Designing a minibinder against a DUF6036 domain-containing protein

Target, a DUF6036 domain-containing protein from candidate-phyla bacteria: MTEEFQQLLKKIAVILERLKIPYAVTGGFAVSIWGKPRSTIDVDVLVQLFENKTGKLHSELVKISELNYLDKQTMIDEVAKGGEFNFIHGDSGIKFDFFVAGKNNIHELELKRRVPVEIDGQKVYFLSAEDLILSKIRWYKDSHSDKQMEDIESVIARQKELDFDYLRKQSRVQGTYEFLEPLLK

Starting binder, 92 residues: SRIRRERQFANGLEDFYERAMEARDTDPARARKLLEALYRLISRYLEENGAGVDRAGLDRVFRSDDGDFRAKAAVLRRAIRAIERQIRRRAR

Computed backbone of the complex, before any changes:
Amino acid sequence: MTEEFQQLLKKIAVILERLKIPYAVTGGFAVSIWGKPRSTIDVDVLVQLFENKTGKLHSELVKISELNYLDKQTMIDEVAKGGEFNFIHGDSGIKFDFFVAGKNNIHELELKRRVPVEIDGQKVYFLSAEDLILSKIRWYKDSHSDKQMEDIESVIARQKELDFDYLRKQSRVQGTYEFLEPLLK
Amino acid sequence: SRIRRERQFANGLEDFYERAMEARDTDPARARKLLEALYRLISRYLEENGAGVDRAGLDRVFRSDDGDFRAKAAVLRRAIRAIERQIRRRAR
Repeated sequence: MTEEFQQLLKKIAVILERLKIPYAVTGGFAVSIWGKPRSTIDVDVLVQLFENKTGKLHSELVKISELNYLDKQTMIDEVAKGGEFNFIHGDSGIKFDFFVAGKNNIHELELKRRVPVEIDGQKVYFLSAEDLILSKIRWYKDSHSDKQMEDIESVIARQKELDFDYLRKQSRVQGTYEFLEPLLK
Repeated sequence: SRIRRERQFANGLEDFYERAMEARDTDPARARKLLEALYRLISRYLEENGAGVDRAGLDRVFRSDDGDFRAKAAVLRRAIRAIERQIRRRAR
């Protein structure tokens, strides 16, 4: 993880905290934290973002650089429908994909269970290792992507204190138990 | 939602290109920075995805010390169009 990447992530975490927007980093960068470190340039962030804070978040993100991309109307539309929008930091080529948390039990649980990780002196919130595994196995169920399975395996191999009861229960609730159970030994 | 993310990414590529062309005569330094940003984004996309782009040709033109803005813009525009075609194919 480069200095530039850490500084950008820190800036964005500070903005989200100041605006009181609950969030958790997920996806490939979360795998680097909980599993085997790997190169990634996309940062996936689950955010509990509503219309009343969308304008302020847009304003703060565009201030980070003159060489950014964040389409305000797309952001407004996606927040309204519980979709997703990206922010591109052109200076570095790093893309942040913001996923707007829906009114569903999975997103609410993930945000409730988020874990603070210290990145260059700043607490940055991540999905728990268990919820990251569950997220990846949902993706695997739909795509059968070897990359998702490799990520899951690396987290299981590295994390020694996973809550296996939670993983089994949630994978049953989410319809992914048959894919996850062989990995839990 | 992967399709939505890819479409938004492509819109970003178009935005960088358009801003570079708009700044060409009035703020050439900014225009060059926008093309550099575009090159970084395209290069990273191609590393993961491919898109029928002549990567070696793209790199040769863009890394040339000649600094021909028009040639760099043209090769990046062709790469954007190739990426957009791939995204459309994946949407089916």

The binder lays two helices across a site made largely of strands and loops. Helix 1 runs from the target's acidic strand residues E84 and D97, and nearby F99, to the loop carrying L67, N68 and Y69. Helix 2 also meets that loop and covers a turn in the target at G90 to G93.

The structures here are models, and every verdict on binding is a prediction drawn from them, not a measurement. Each mutant is made from the incumbent, the best design so far, and compared with it.

Mutant 1. Problem: What does A37->E in helix 2 do? Solution: It is expected to reduce affinity greatly. Binder A37 rests against target G90, and with glutamate there the binder can no longer be placed reliably. The likely cause is that a long, charged side chain cannot fit so close to the target's backbone.

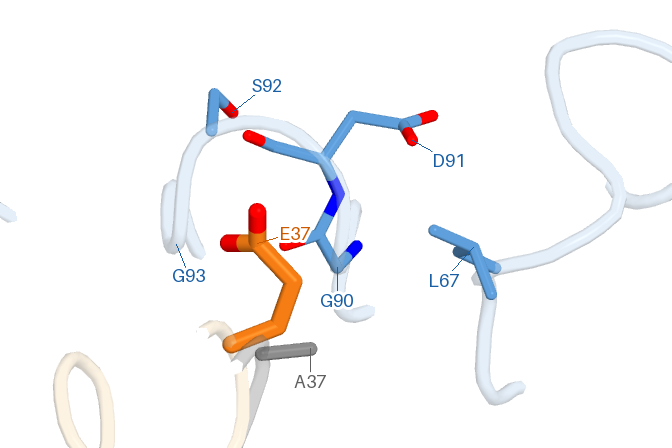
A37->E is shown with the old side chain in gray, the new one in orange, and target L67 and G90 to G93 in blue. The close-ups each come from a single predicted structure, whose polar contacts are dashed; the discussion ignores those that don't recur across predictions.

Mutant 2. Problem: How does R30->L in helix 2 fare? Solution: The mutant is a better predicted binder and becomes the incumbent. Leucine gives up arginine's salt bridge to target E66 and packs against that residue instead. Binder R19 gains a hydrogen bond to the E66 backbone, and the backbone of binder S1 bonds to target E84. A small shift in seating may more than repay the lost charge pair.

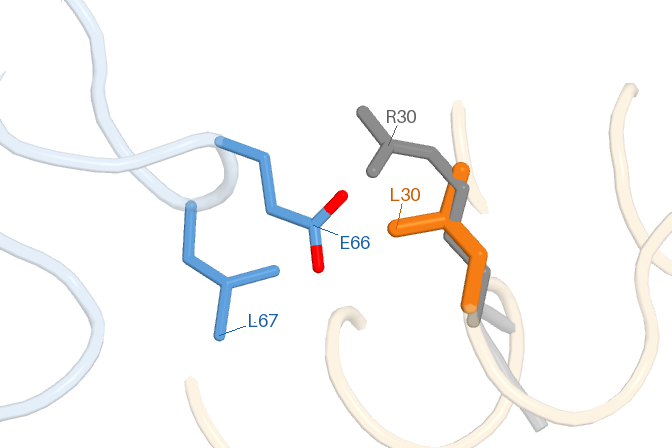
R30->L is shown beside target E66 and L67.

Mutant 3. Problem: With L30 carried forward, what follows from R5->K in helix 1? Solution: Predicted binding is essentially unchanged, so the incumbent stays. In the incumbent, R5 forms salt bridges with target D44, E84 and D97. Lysine loses the E84 bridge but keeps the others and still lies against E84, D97 and F99, which apparently suffices.

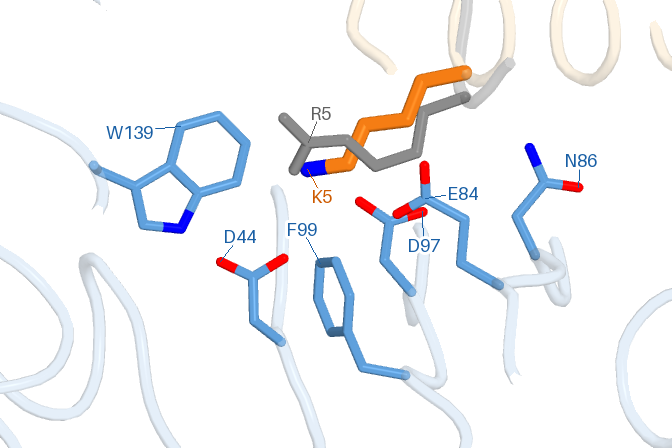
R5->K is shown among target D44, E84, D97 and F99.

Mutant 4. Problem: What is the effect of D15->A in helix 1? Solution: The change is computed to be about neutral and is not kept. Alanine touches target Y69 as aspartate does, suggesting that the carboxylate adds little.

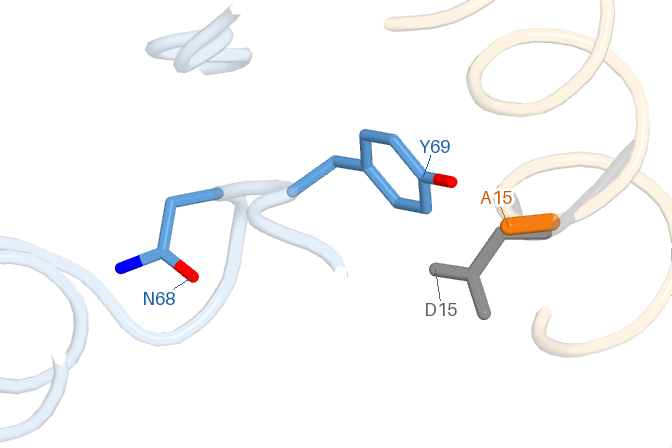
D15->A is shown next to target N68 and Y69.

Mutant 5. Problem: How does F16->W in helix 1 compare? Solution: This is a much poorer predicted binder. Binder F16 nestles among target L67, N68, Y69, I88 and G90. Tryptophan keeps most of these and adds a hydrogen bond to the L67 backbone, but loses G90. Elsewhere, binder Q8 gains packing on target N86, while binder F9 and R40 part from target K95 and G93, respectively. The larger ring probably disturbs the fit of both helices.

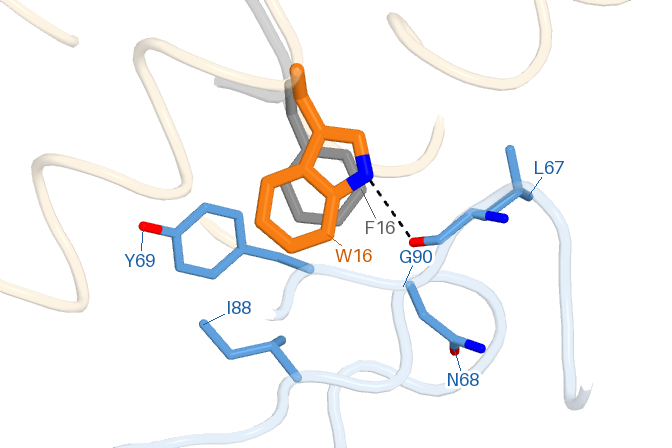
F16->W is shown with target L67, N68, Y69, I88 and G90.

Mutant 6. Problem: What happens with Q8->T in helix 1? Solution: Predicted binding is reduced. Glutamine hydrogen-bonds to the backbone of target E84 and N86 and lies against T74 and F85, whereas threonine only touches N86. The short, branched side chain seems unable to reach the strand's backbone.

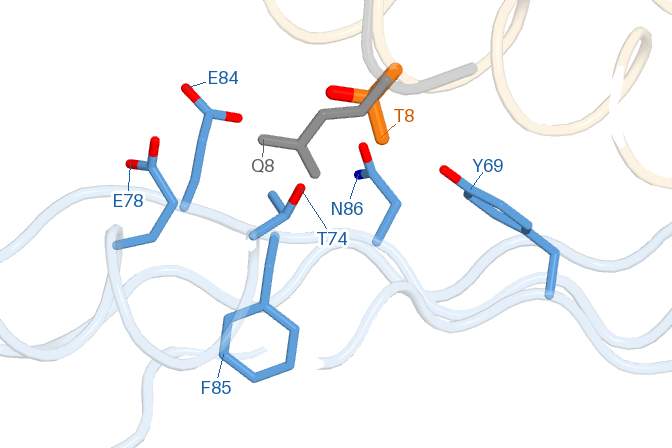
Q8->T is shown near target T74, E84, F85 and N86.

Mutant 7. Problem: What does A37->D in helix 2 bring? Solution: It is computed to be strongly unfavorable. Alanine's contact with target G90 gives way to a complex too uncertain to read contacts from. Aspartate is shorter than glutamate, but presumably still puts too much bulk or charge against a turn that carries the target's acidic D91.

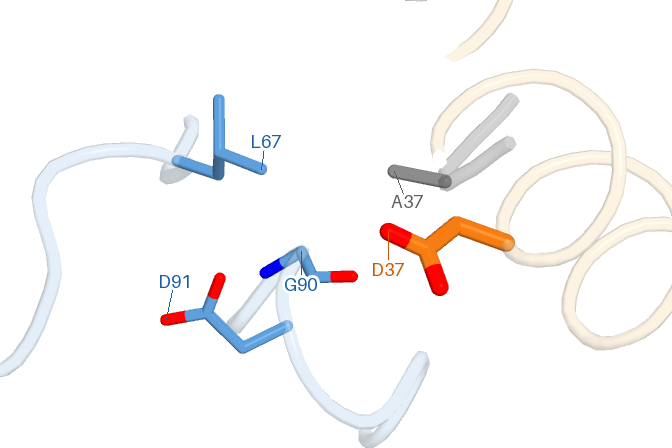
A37->D is shown facing target L67, G90 and D91.

Mutant 8. Problem: How does the design respond to F9->P in helix 1? Solution: Predicted binding is sharply reduced. Phenylalanine leans on target K95, which proline only grazes. Binder R5 also loses its salt bridge and packing with target D97, and binder Q8 leaves target T74. Proline lacks the backbone NH that a helix needs, so local distortion could explain the spreading damage.

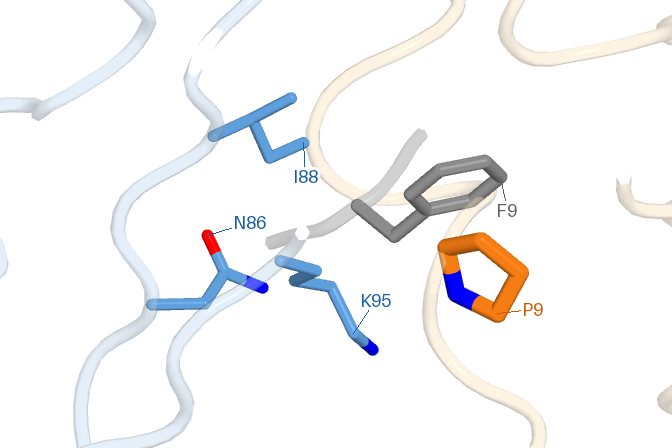
F9->P is shown with target N86, I88 and K95.

Mutant 9. Problem: What comes of F16->L in helix 1? Solution: It is expected to reduce affinity. Where phenylalanine spans target L67, N68, Y69, I88 and G90, leucine merely brushes L67 and N68, and binder R40 loses contact with target G93. Hydrophobicity alone appears insufficient without the ring's reach and shape.

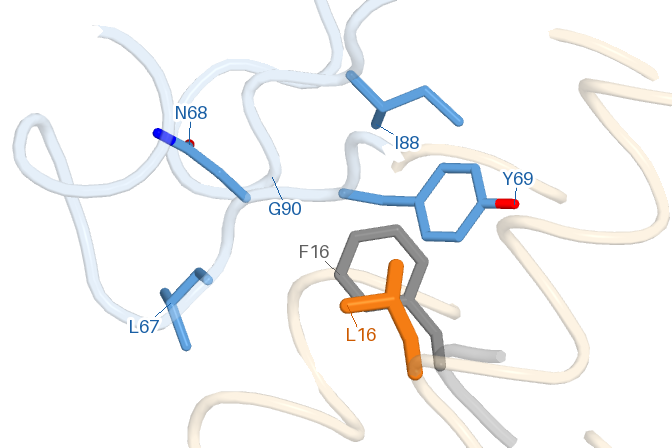
F16->L is shown amid target L67, N68, Y69, I88 and G90.

Mutant 10. Problem: What does R2->L do at the start of helix 1? Solution: Predicted affinity stays about level, and R2 is retained. Arginine has only a glancing contact with target W139, and leucine makes no lasting contact, so this position seems peripheral.

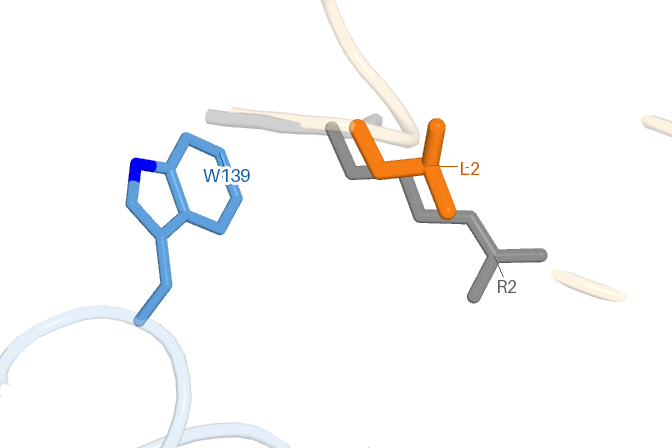
R2->L is shown with target W139.

Mutant 11. Problem: How does F16->S in helix 1 turn out? Solution: The mutant is a far poorer predicted binder. Serine sustains none of the ring's contacts, and binder R40 stops packing against target S92 and G93. A small polar group probably leaves the hydrophobic patch uncovered, which would fit a larger penalty than leucine's.

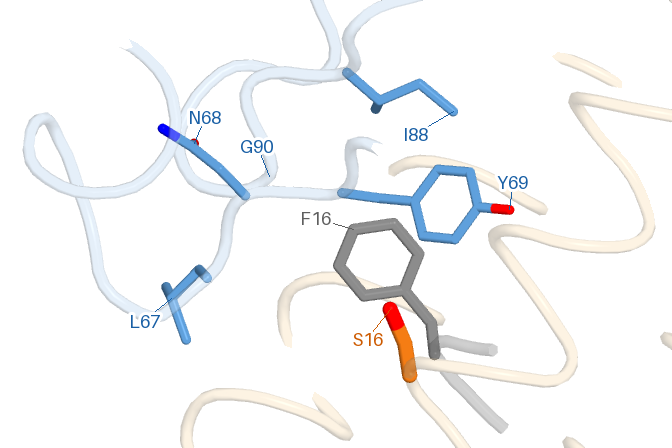
F16->S is shown alongside target L67, N68, Y69, I88 and G90.

Mutant 12. Problem: What results from R40->K in helix 2? Solution: Predicted binding is roughly unchanged, and the incumbent stands. Arginine hydrogen-bonds to the backbone of target G90 and D91 and lies along D91 to G93. Lysine keeps only the bond to D91, so the contacts do not explain why it does about as well.

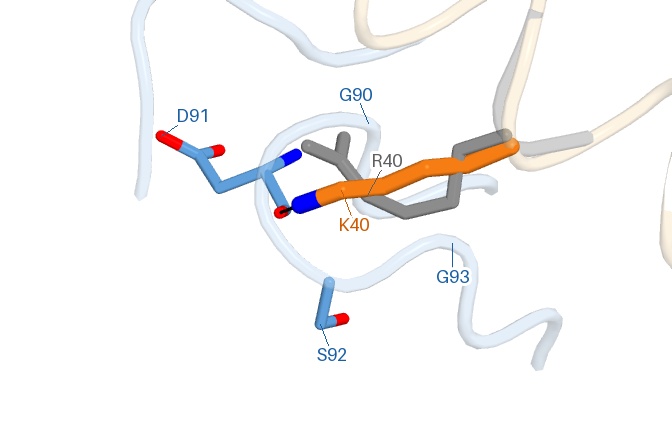
R40->K is shown at target G90, D91, S92 and G93.

Mutant 13. Problem: Where does D15->Y in helix 1 lead? Solution: The change is computed to be highly unfavorable. Aspartate sits against target Y69, but with tyrosine no dependable bound arrangement emerges. Since alanine is tolerated here, crowding by the ring is a likelier cause than loss of the charge.

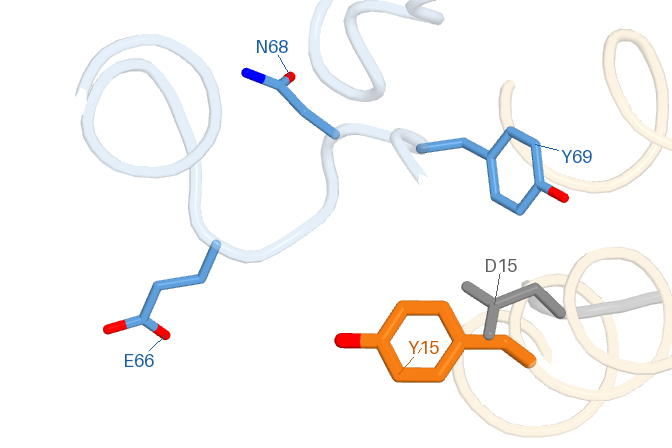
D15->Y is shown near target E66, N68 and Y69.

Mutant 14. Problem: What is the outcome of R5->L in helix 1? Solution: It is expected to enhance affinity, and this mutant becomes the incumbent. The salt bridges to target D44, E84 and D97 disappear, and binder F16 loses touch with target G90. Yet leucine keeps the packing on target E84, D97 and F99, extends it to F85 and N86, and forms a hydrogen bond to N86 through its own backbone. As lysine only matches arginine, a close nonpolar fit on these strands seems worth more than pairing with their charges.

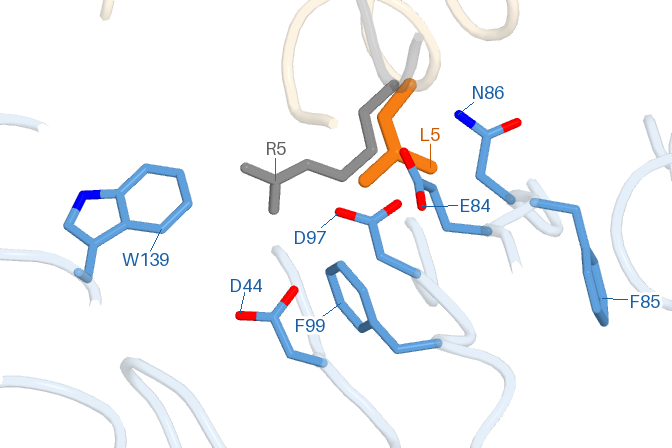
R5->L is shown among target D44, E84, F85, N86, D97 and F99.

Mutant 15. Problem: With L5 and L30 in place, how does K33->R in helix 2 fare? Solution: It is computed to make little difference and is not adopted. Both side chains rest on target L67, and arginine adds a salt bridge to E66. The cost of stripping water from those charges may cancel their attraction.

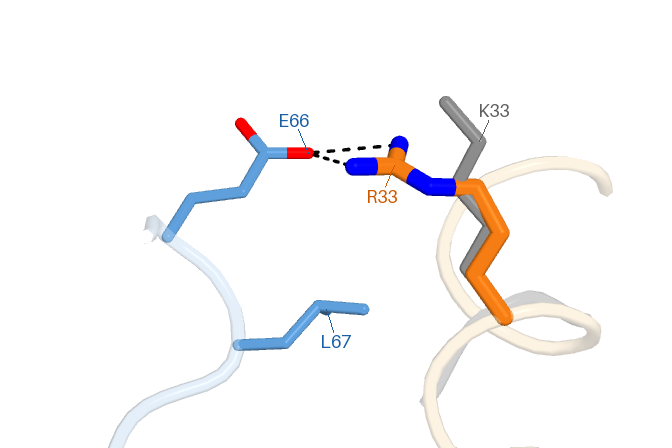
K33->R is shown beside target E66 and L67.

The best design overall carries R5->L + R30->L. It is a far better predicted binder than the start, and its interface is modelled with confidence.

Final sequence: SRIRLERQFANGLEDFYERAMEARDTDPALARKLLEALYRLISRYLEENGAGVDRAGLDRVFRSDDGDFRAKAAVLRRAIRAIERQIRRRAR

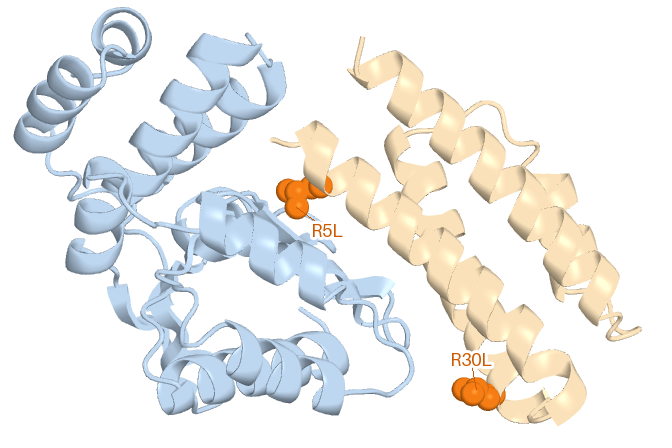
The final complex is shown with the target in pale blue, the binder in pale orange, and the changed side chains L5 and L30 as orange spheres.

What does this target want from a binder? On helix 1, the predictions favor leucine at position 5 against the target's strands, and glutamine at 8 to reach the backbone of target E84 and N86. They favor phenylalanine at 16, between the target's L67 to Y69 loop and I88, where tryptophan, leucine and serine all fall short. Binder F9 covers target K95, though only proline is tried in its place, so the ring's own value remains open.

On helix 2, the predictions favor leucine at 30 against target E66 and a small alanine at 37 against target G90. Binder positions 33 and 40 accept either lysine or arginine. The things to avoid are acidic residues at 37, a bulky ring at 15 and proline at 9. Charged target residues need not be met with opposite charges: at binder positions 5 and 30, predicted binding is improved when a salt-bridging arginine gives way to a well-packed leucine.